How can a small binder cover a greasy patch of phenylalanine, leucine and isoleucine while also accommodating the charged side chains around it? That is the problem posed by this site on RNA polymerase subunit sigma-24 from the Patescibacteria group. Every structure and binding effect here is a computer prediction, not a measurement.

The target sequence, possibly a single domain: MQTFKDKYLLFRIKTLNDTEAYGMIYDRYASRIYRFIYFKVATQADAEDIVSETFLKAWQYINEGQPVKNLNALLYSIARNLVIDFYRFQAKKKSYEEPISIEIGANIGIANKIDSKQSEKRILQAIKSLKNEYSEVIVLRFFDDISISDIAKIIGKSQNNTRVLIHRALGSLKRVIEPQE

The starting binder, a two-helix miniprotein of 65 residues: PPLSPADRRVLRRLFKEYLVLILALRARGRERRRSGDRGGADEDARRYREAWAQLAPIMEELARE

Structure prediction before any mutation:
Amino acid sequence: MQTFKDKYLLFRIKTLNDTEAYGMIYDRYASRIYRFIYFKVATQADAEDIVSETFLKAWQYINEGQPVKNLNALLYSIARNLVIDFYRFQAKKKSYEEPISIEIGANIGIANKIDSKQSEKRILQAIKSLKNEYSEVIVLRFFDDISISDIAKIIGKSQNNTRVLIHRALGSLKRVIEPQE
Amino acid sequence: PPLSPADRRVLRRLFKEYLVLILALRARGRERRRSGDRGGADEDARRYREAWAQLAPIMEELARE
């Protein structure tokens, strides 16, 4: 759900072309968008480029007067579409590098305070071992607390299909983390 | 019957907390076994299975929506 502060910042951007208000939106969302993109691209440089382009396109969208009912859905949808376009371009090159170690900002939204960087790395590695579509919905639903209806909009599926996908994703994660006998 | 939205938020939080614990225990247990600390590794494996016993039903409930 969009907060009152988001609505106020969006008003300043649309009405006053207020770049400081947009900077506040960037500060609130950039690390979450970066984490979302991290699972999807091979290098830190590509992830940073896609984050930058996400926020540029969001700025343009807001300033063109388009209604923004849900800032979360807008930002994640733009980011996801840019990743899709990135891989369409990469498919022509057919080159792909292994991800370099990702540094997620100190205030990333996973609430693991003790050894938070190490705990976050282990969690992300376990989730990244899943099929891309599974890791995507687990991060959106359980780490970013995005509603099923918004996830459905972001990934372009029905709410029912999104629930089925989450169910399968949890089953896949369960297999990764359950004890071996 | 379905849990309330508030109860489901609690389950999502517990899911993340148990996931953190399980992955930490698995990593430490593997490291202890490699370094020859079999007693510590066995204790970590026991705690891992105990944490899994808590996490598995949480994941089953979350999978229902």

Each variant is compared with the parent sequence, meaning the best design up to that point. Swaps always refer to the binder.

## Proline at 48

What does Tyr48→Pro do?

It scores far below the parent sequence, with no reliable bound arrangement. In helix 2, Tyr48 hydrogen-bonds to the backbone of target Ile177 and Glu178 and rests against Pro179. Proline cannot donate those bonds and may also distort the helix.

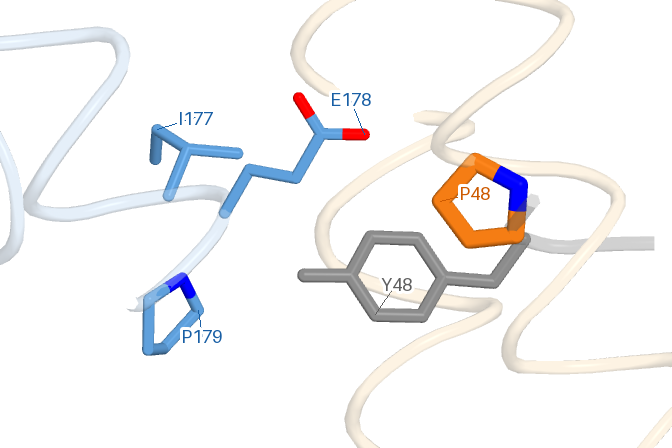
Tyr48→Pro, with the old side chain gray, the new one orange, and target Ile177, Glu178 and Pro179 blue. These views use one predicted model apiece and draw its polar contacts as dashes; the discussion ignores those that don't recur across predictions.

## Isoleucine at 15

How does Phe15→Ile fare?

This variant falls far below the parent sequence, and its placement is uncertain. Phe15 reaches from helix 1 to target Phe142, Leu170 and Leu173. Isoleucine is also hydrophobic, but its shorter, branched shape probably fills that space poorly.

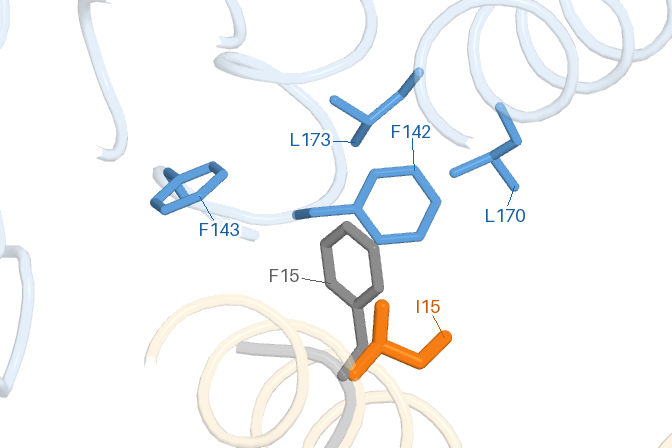
Phe15→Ile overlaid on the earlier pose, near target Phe142, Phe143, Leu170 and Leu173.

## Polar side chains

What follows from Phe15→Lys + Val20→Ser + Tyr48→Lys?

The combination scores far below the parent sequence and yields no dependable complex. It removes both rings and the valine touching target Ile123. Burying polar groups against oily surface is likely costly, though no single swap can be blamed.

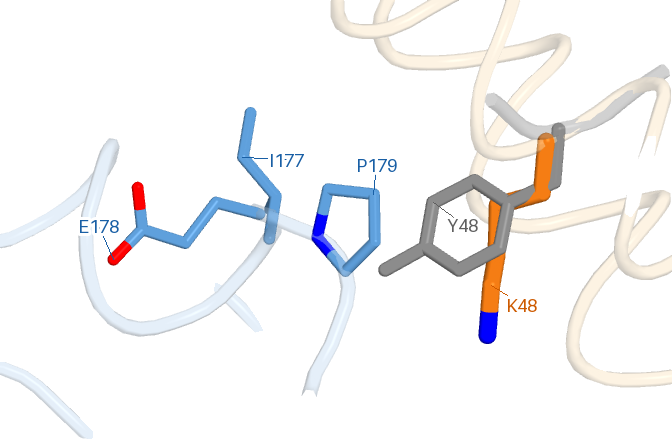
Tyr48→Lys overlaid on the earlier pose, near target Ile177, Glu178 and Pro179.

## The ring at 52

What happens with Trp52→Phe?

It scores far above the parent sequence and is carried forward. From helix 2, phenylalanine meets the same target residues as tryptophan: Lys174, Ile177, Glu178 and Pro179. Binder Val20 and Met59 lose their packing against target Ile123 and Ile177, respectively. The smaller ring may sit more comfortably, but the contacts alone do not explain the gain.

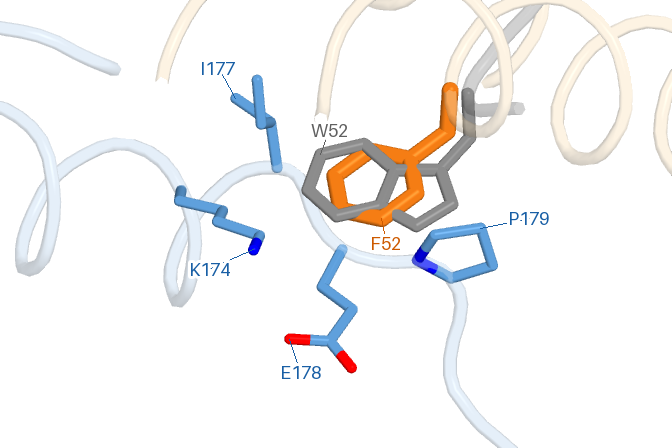
Trp52→Phe beside target Lys174, Ile177, Glu178 and Pro179.

## Positions 17, 24 and 60

Where does Glu17→Gln + Ala24→Gly + Glu60→Asp land?

Above the parent sequence, so all three swaps are kept. Binder position 17 still has no lasting contact, 24 still grazes target Arg122, and the shorter Asp60 preserves the salt bridge to target Lys174. Binder Ala27 now packs against target Arg122, and binder Tyr48 against target Ile177. This suggests a snugger fit, without showing which swap is responsible.

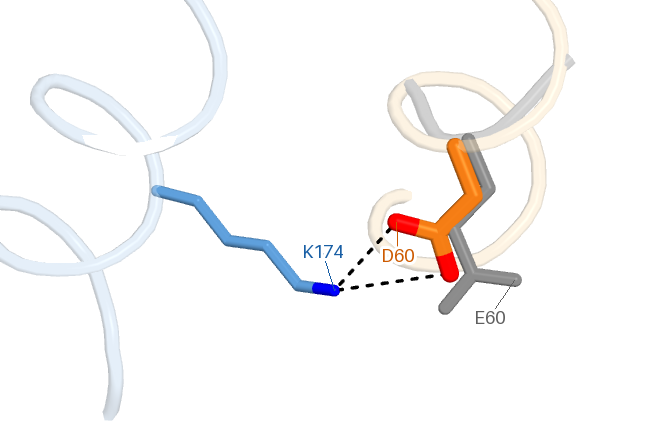
Glu60→Asp beside target Lys174.

## Positions 15, 29 and 48

How does Phe15→Leu + Gly29→Val + Tyr48→Arg compare?

It scores below the parent sequence. Leu15 reaches target Phe142 but loses Leu170 and Leu173. Arg48 retains only target Pro179, giving up the backbone hydrogen bonds, while binder position 29 stays out of steady contact. Binder Leu19 and Ile22 pick up target Leu173 and Ile177, respectively, apparently too little to compensate.

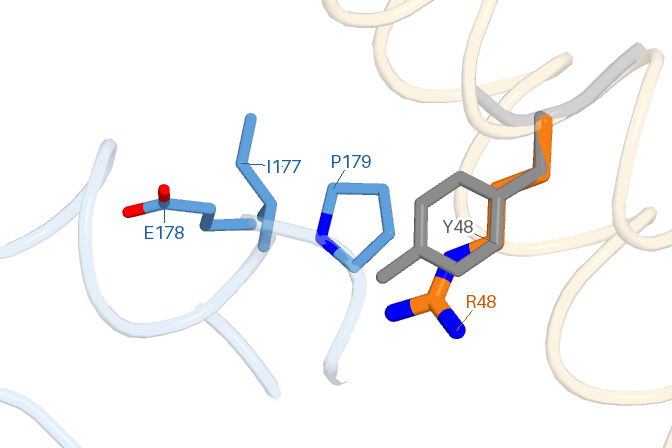
Tyr48→Arg beside target Ile177, Glu178 and Pro179.

## Positions 15, 19 and 60

What about Phe15→Asn + Leu19→Ile + Asp60→Glu?

The result is far below the parent sequence, with no convincing docking. Binder Leu19 normally lies against target Ile123 and Ile177, extending the hydrophobic surface of binder Phe15. Glutamate at 60 pairs with target Lys174 in earlier designs, so the helix 1 swaps are likelier causes, particularly the small, polar asparagine.

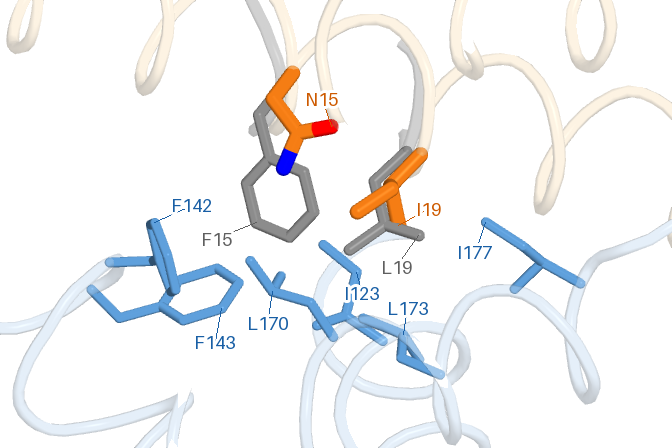
Phe15→Asn + Leu19→Ile overlaid on the earlier pose, near target Ile123, Phe142, Leu170, Leu173 and Ile177.

## Valine at 56

What is the effect of Ala56→Val?

The variant scores below the parent sequence. Either side chain only brushes target Lys174, and binder Tyr48 loses its packing against target Ile177. Valine favors helices less than alanine and may subtly shift helix 2.

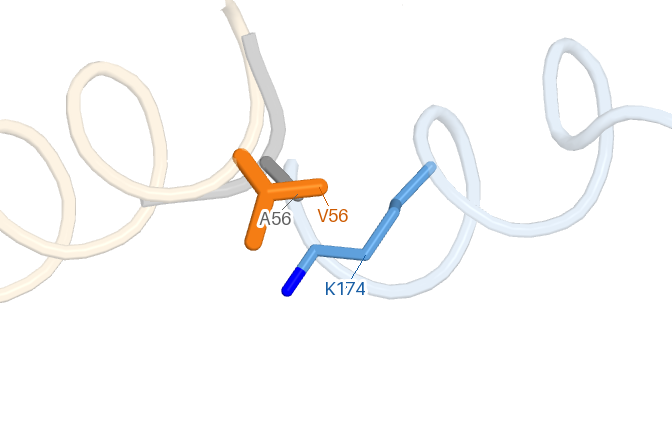
Ala56→Val beside target Lys174.

## Arginine at 16

How does Lys16→Arg score?

About level with the parent sequence, which stays in place. Like lysine, arginine hydrogen-bonds to the backbone of target Phe142 and leans on Phe143. It adds a salt bridge to target Asp145 but also presses against the target's positive Lys113, so attraction and repulsion may cancel.

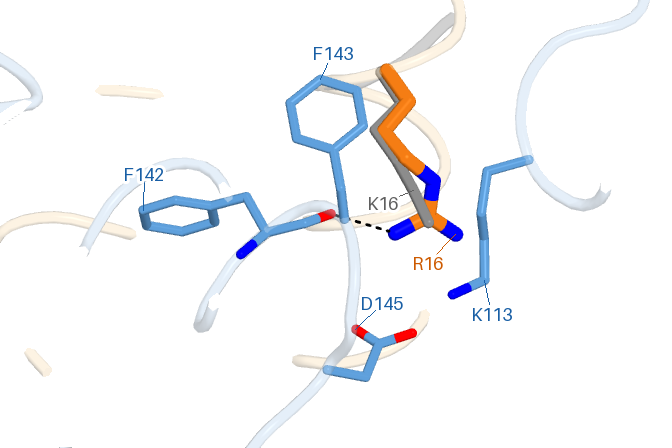
Lys16→Arg among target Lys113, Phe142, Phe143 and Asp145.

## Larger side chains

What comes of Val20→Leu + Leu23→Trp + Ala63→Tyr?

Together they score far below the parent sequence, leaving the binder's position unresolved. Before the swaps, Val20 skims target Ser119 and Ile123, Leu23 covers target Arg122, Ile123 and Ala126, and Ala63 meets target His167. Enlarging all three plausibly crowds the interface.

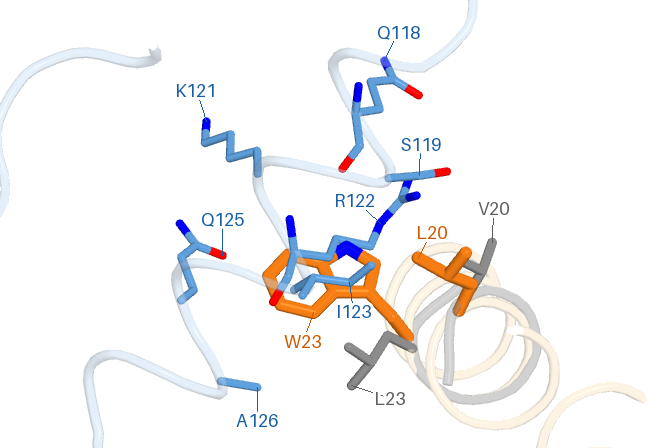
Val20→Leu + Leu23→Trp overlaid on the earlier pose, near target Ser119, Arg122, Ile123 and Ala126.

## Threonine at 10

Where does Val10→Thr leave the design?

Below the parent sequence. Neither side chain makes a lasting contact with the target, so contacts offer no explanation. The more polar threonine might make helix 1 less stable.

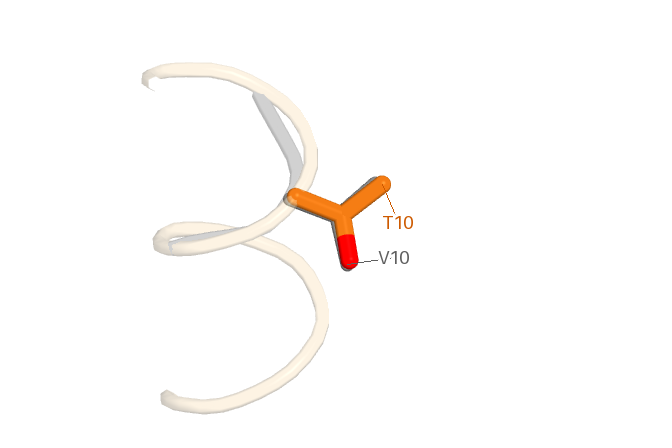
Val10→Thr, with no target residue near enough to draw.

## Positions 10, 16 and 54

What does Val10→Ile + Lys16→Arg + Gln54→Asp produce?

This variant scores above the parent sequence and replaces it. The longer Ile10 reaches target Ile102, in a loop. Arg16 keeps lysine's contacts and pairs with target Asp145, now without the close approach to Lys113. Binder position 54 has no steady target partner before or after. Since arginine alone makes little difference, the gain seems to need at least one of its companions.

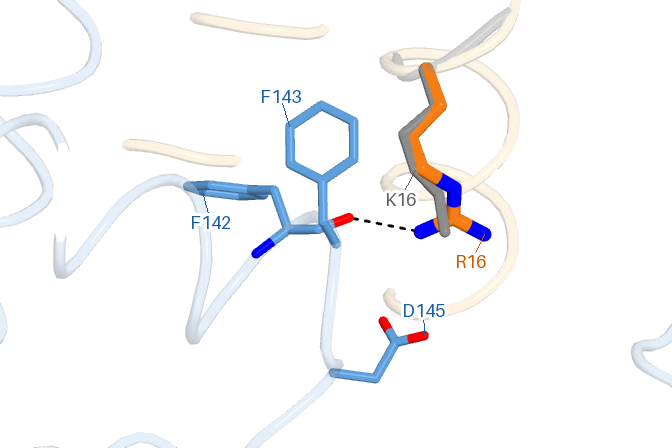
Lys16→Arg near target Phe142, Phe143 and Asp145, with the old binder overlaid on the new pose.

## Along helix 1

How does Phe15→Met + Ile22→Ala + Leu25→Lys turn out?

It comes in far below the parent sequence and cannot be placed reliably. Phe15 by now touches target Phe142, Phe143, Leu170 and Leu173, whereas Ile22 only grazes target Ile177 and binder Leu25 has no regular contact. Losing the ring is the likeliest cause, though it is not isolated here.

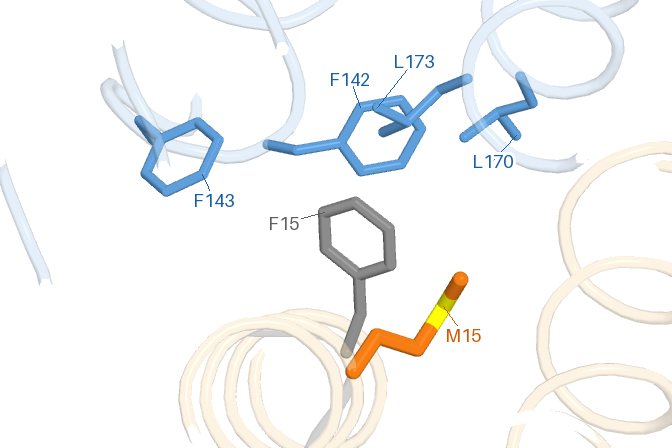
Phe15→Met overlaid on the earlier pose, near target Phe142, Phe143, Leu170 and Leu173.

## Positions 12, 19 and 52

What results from Arg12→Asn + Leu19→Trp + Phe52→Met?

The design drops far below the parent sequence, and no trustworthy complex emerges. Arg12, though near the target's positive Arg141, lies against it and Phe142 and forms a salt bridge with Asp145 that asparagine cannot make. Trp19 may also crowd target Ile123 and Ile177, while Met52 offers no ring to the surface around target Pro179. Any of these could contribute.

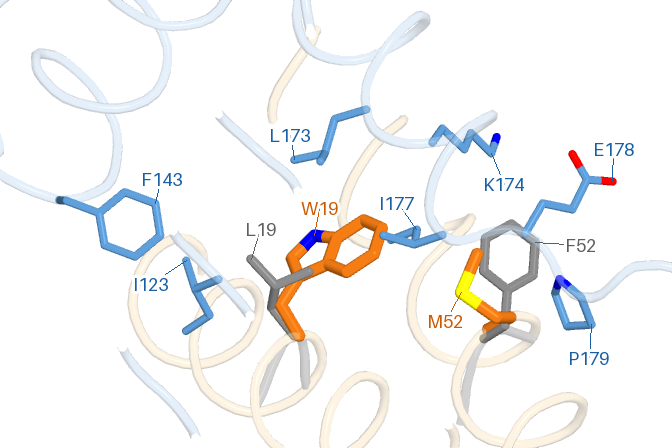
Leu19→Trp + Phe52→Met overlaid on the earlier pose, near target Ile123, Phe143, Lys174, Ile177 and Pro179.

## Positions 18, 52 and 60

How does Tyr18→Val + Phe52→Trp + Asp60→Asn perform?

It scores far below the parent sequence, without a well-defined binding mode. Trp52 reverses an earlier favorable swap, and neutral Asn60 cannot keep the salt bridge to target Lys174. Binder Tyr18 has no persistent target contact, so its part is unclear.

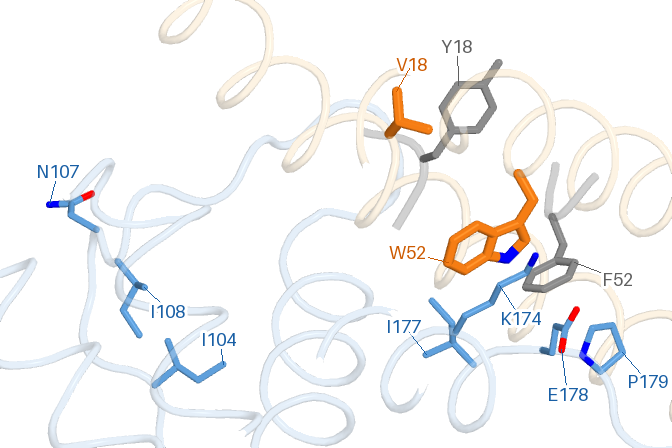
Tyr18→Val + Phe52→Trp with target Ile104, Ile108, Lys174, Ile177 and Pro179.

## The resulting design

The best design overall carries Val10→Ile + Lys16→Arg + Glu17→Gln + Ala24→Gly + Trp52→Phe + Gln54→Asp + Glu60→Asp. It scores far above the start, with a confidently predicted interface.

Its sequence: PPLSPADRRILRRLFRQYLVLILGLRARGRERRRSGDRGGADEDARRYREAFADLAPIMDELARE

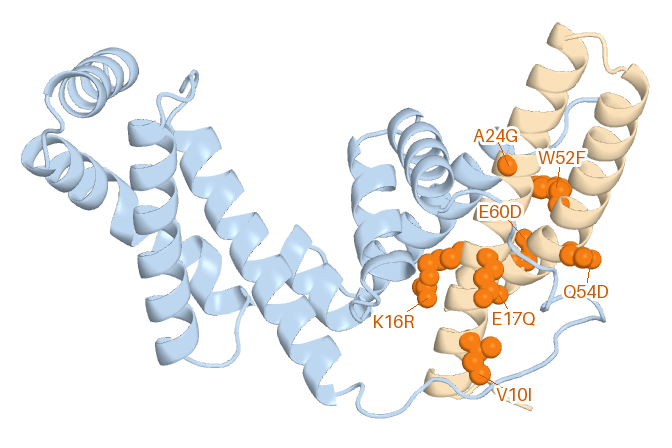
The final complex, with the target pale blue, the binder pale orange, and side chains that differ from the start as orange spheres.

What does this target want from a binder?

The predictions favor a closely fitted hydrophobic center. Binder Phe15 sits against target Phe142, Phe143, Leu170 and Leu173, and every variant replacing it scores lower. At binder position 52, phenylalanine is much preferred to tryptophan. The binder's Ile10, Leu14, Leu19, Leu23, Met59 and Leu62 extend the nonpolar surface.

Around that center, the favored design offers positive side chains at 12 and 16 to target Asp145, an acid at 60 to target Lys174, and hydrogen bonds from Arg26 and Tyr48 to the target backbone at Val176 and Ile177. The predictions argue against proline at binder position 48, valine at 56 and threonine at 10. Less certainly, because those swaps come in groups, they also disfavor polar residues in the center and large rings at 19, 23 or 63.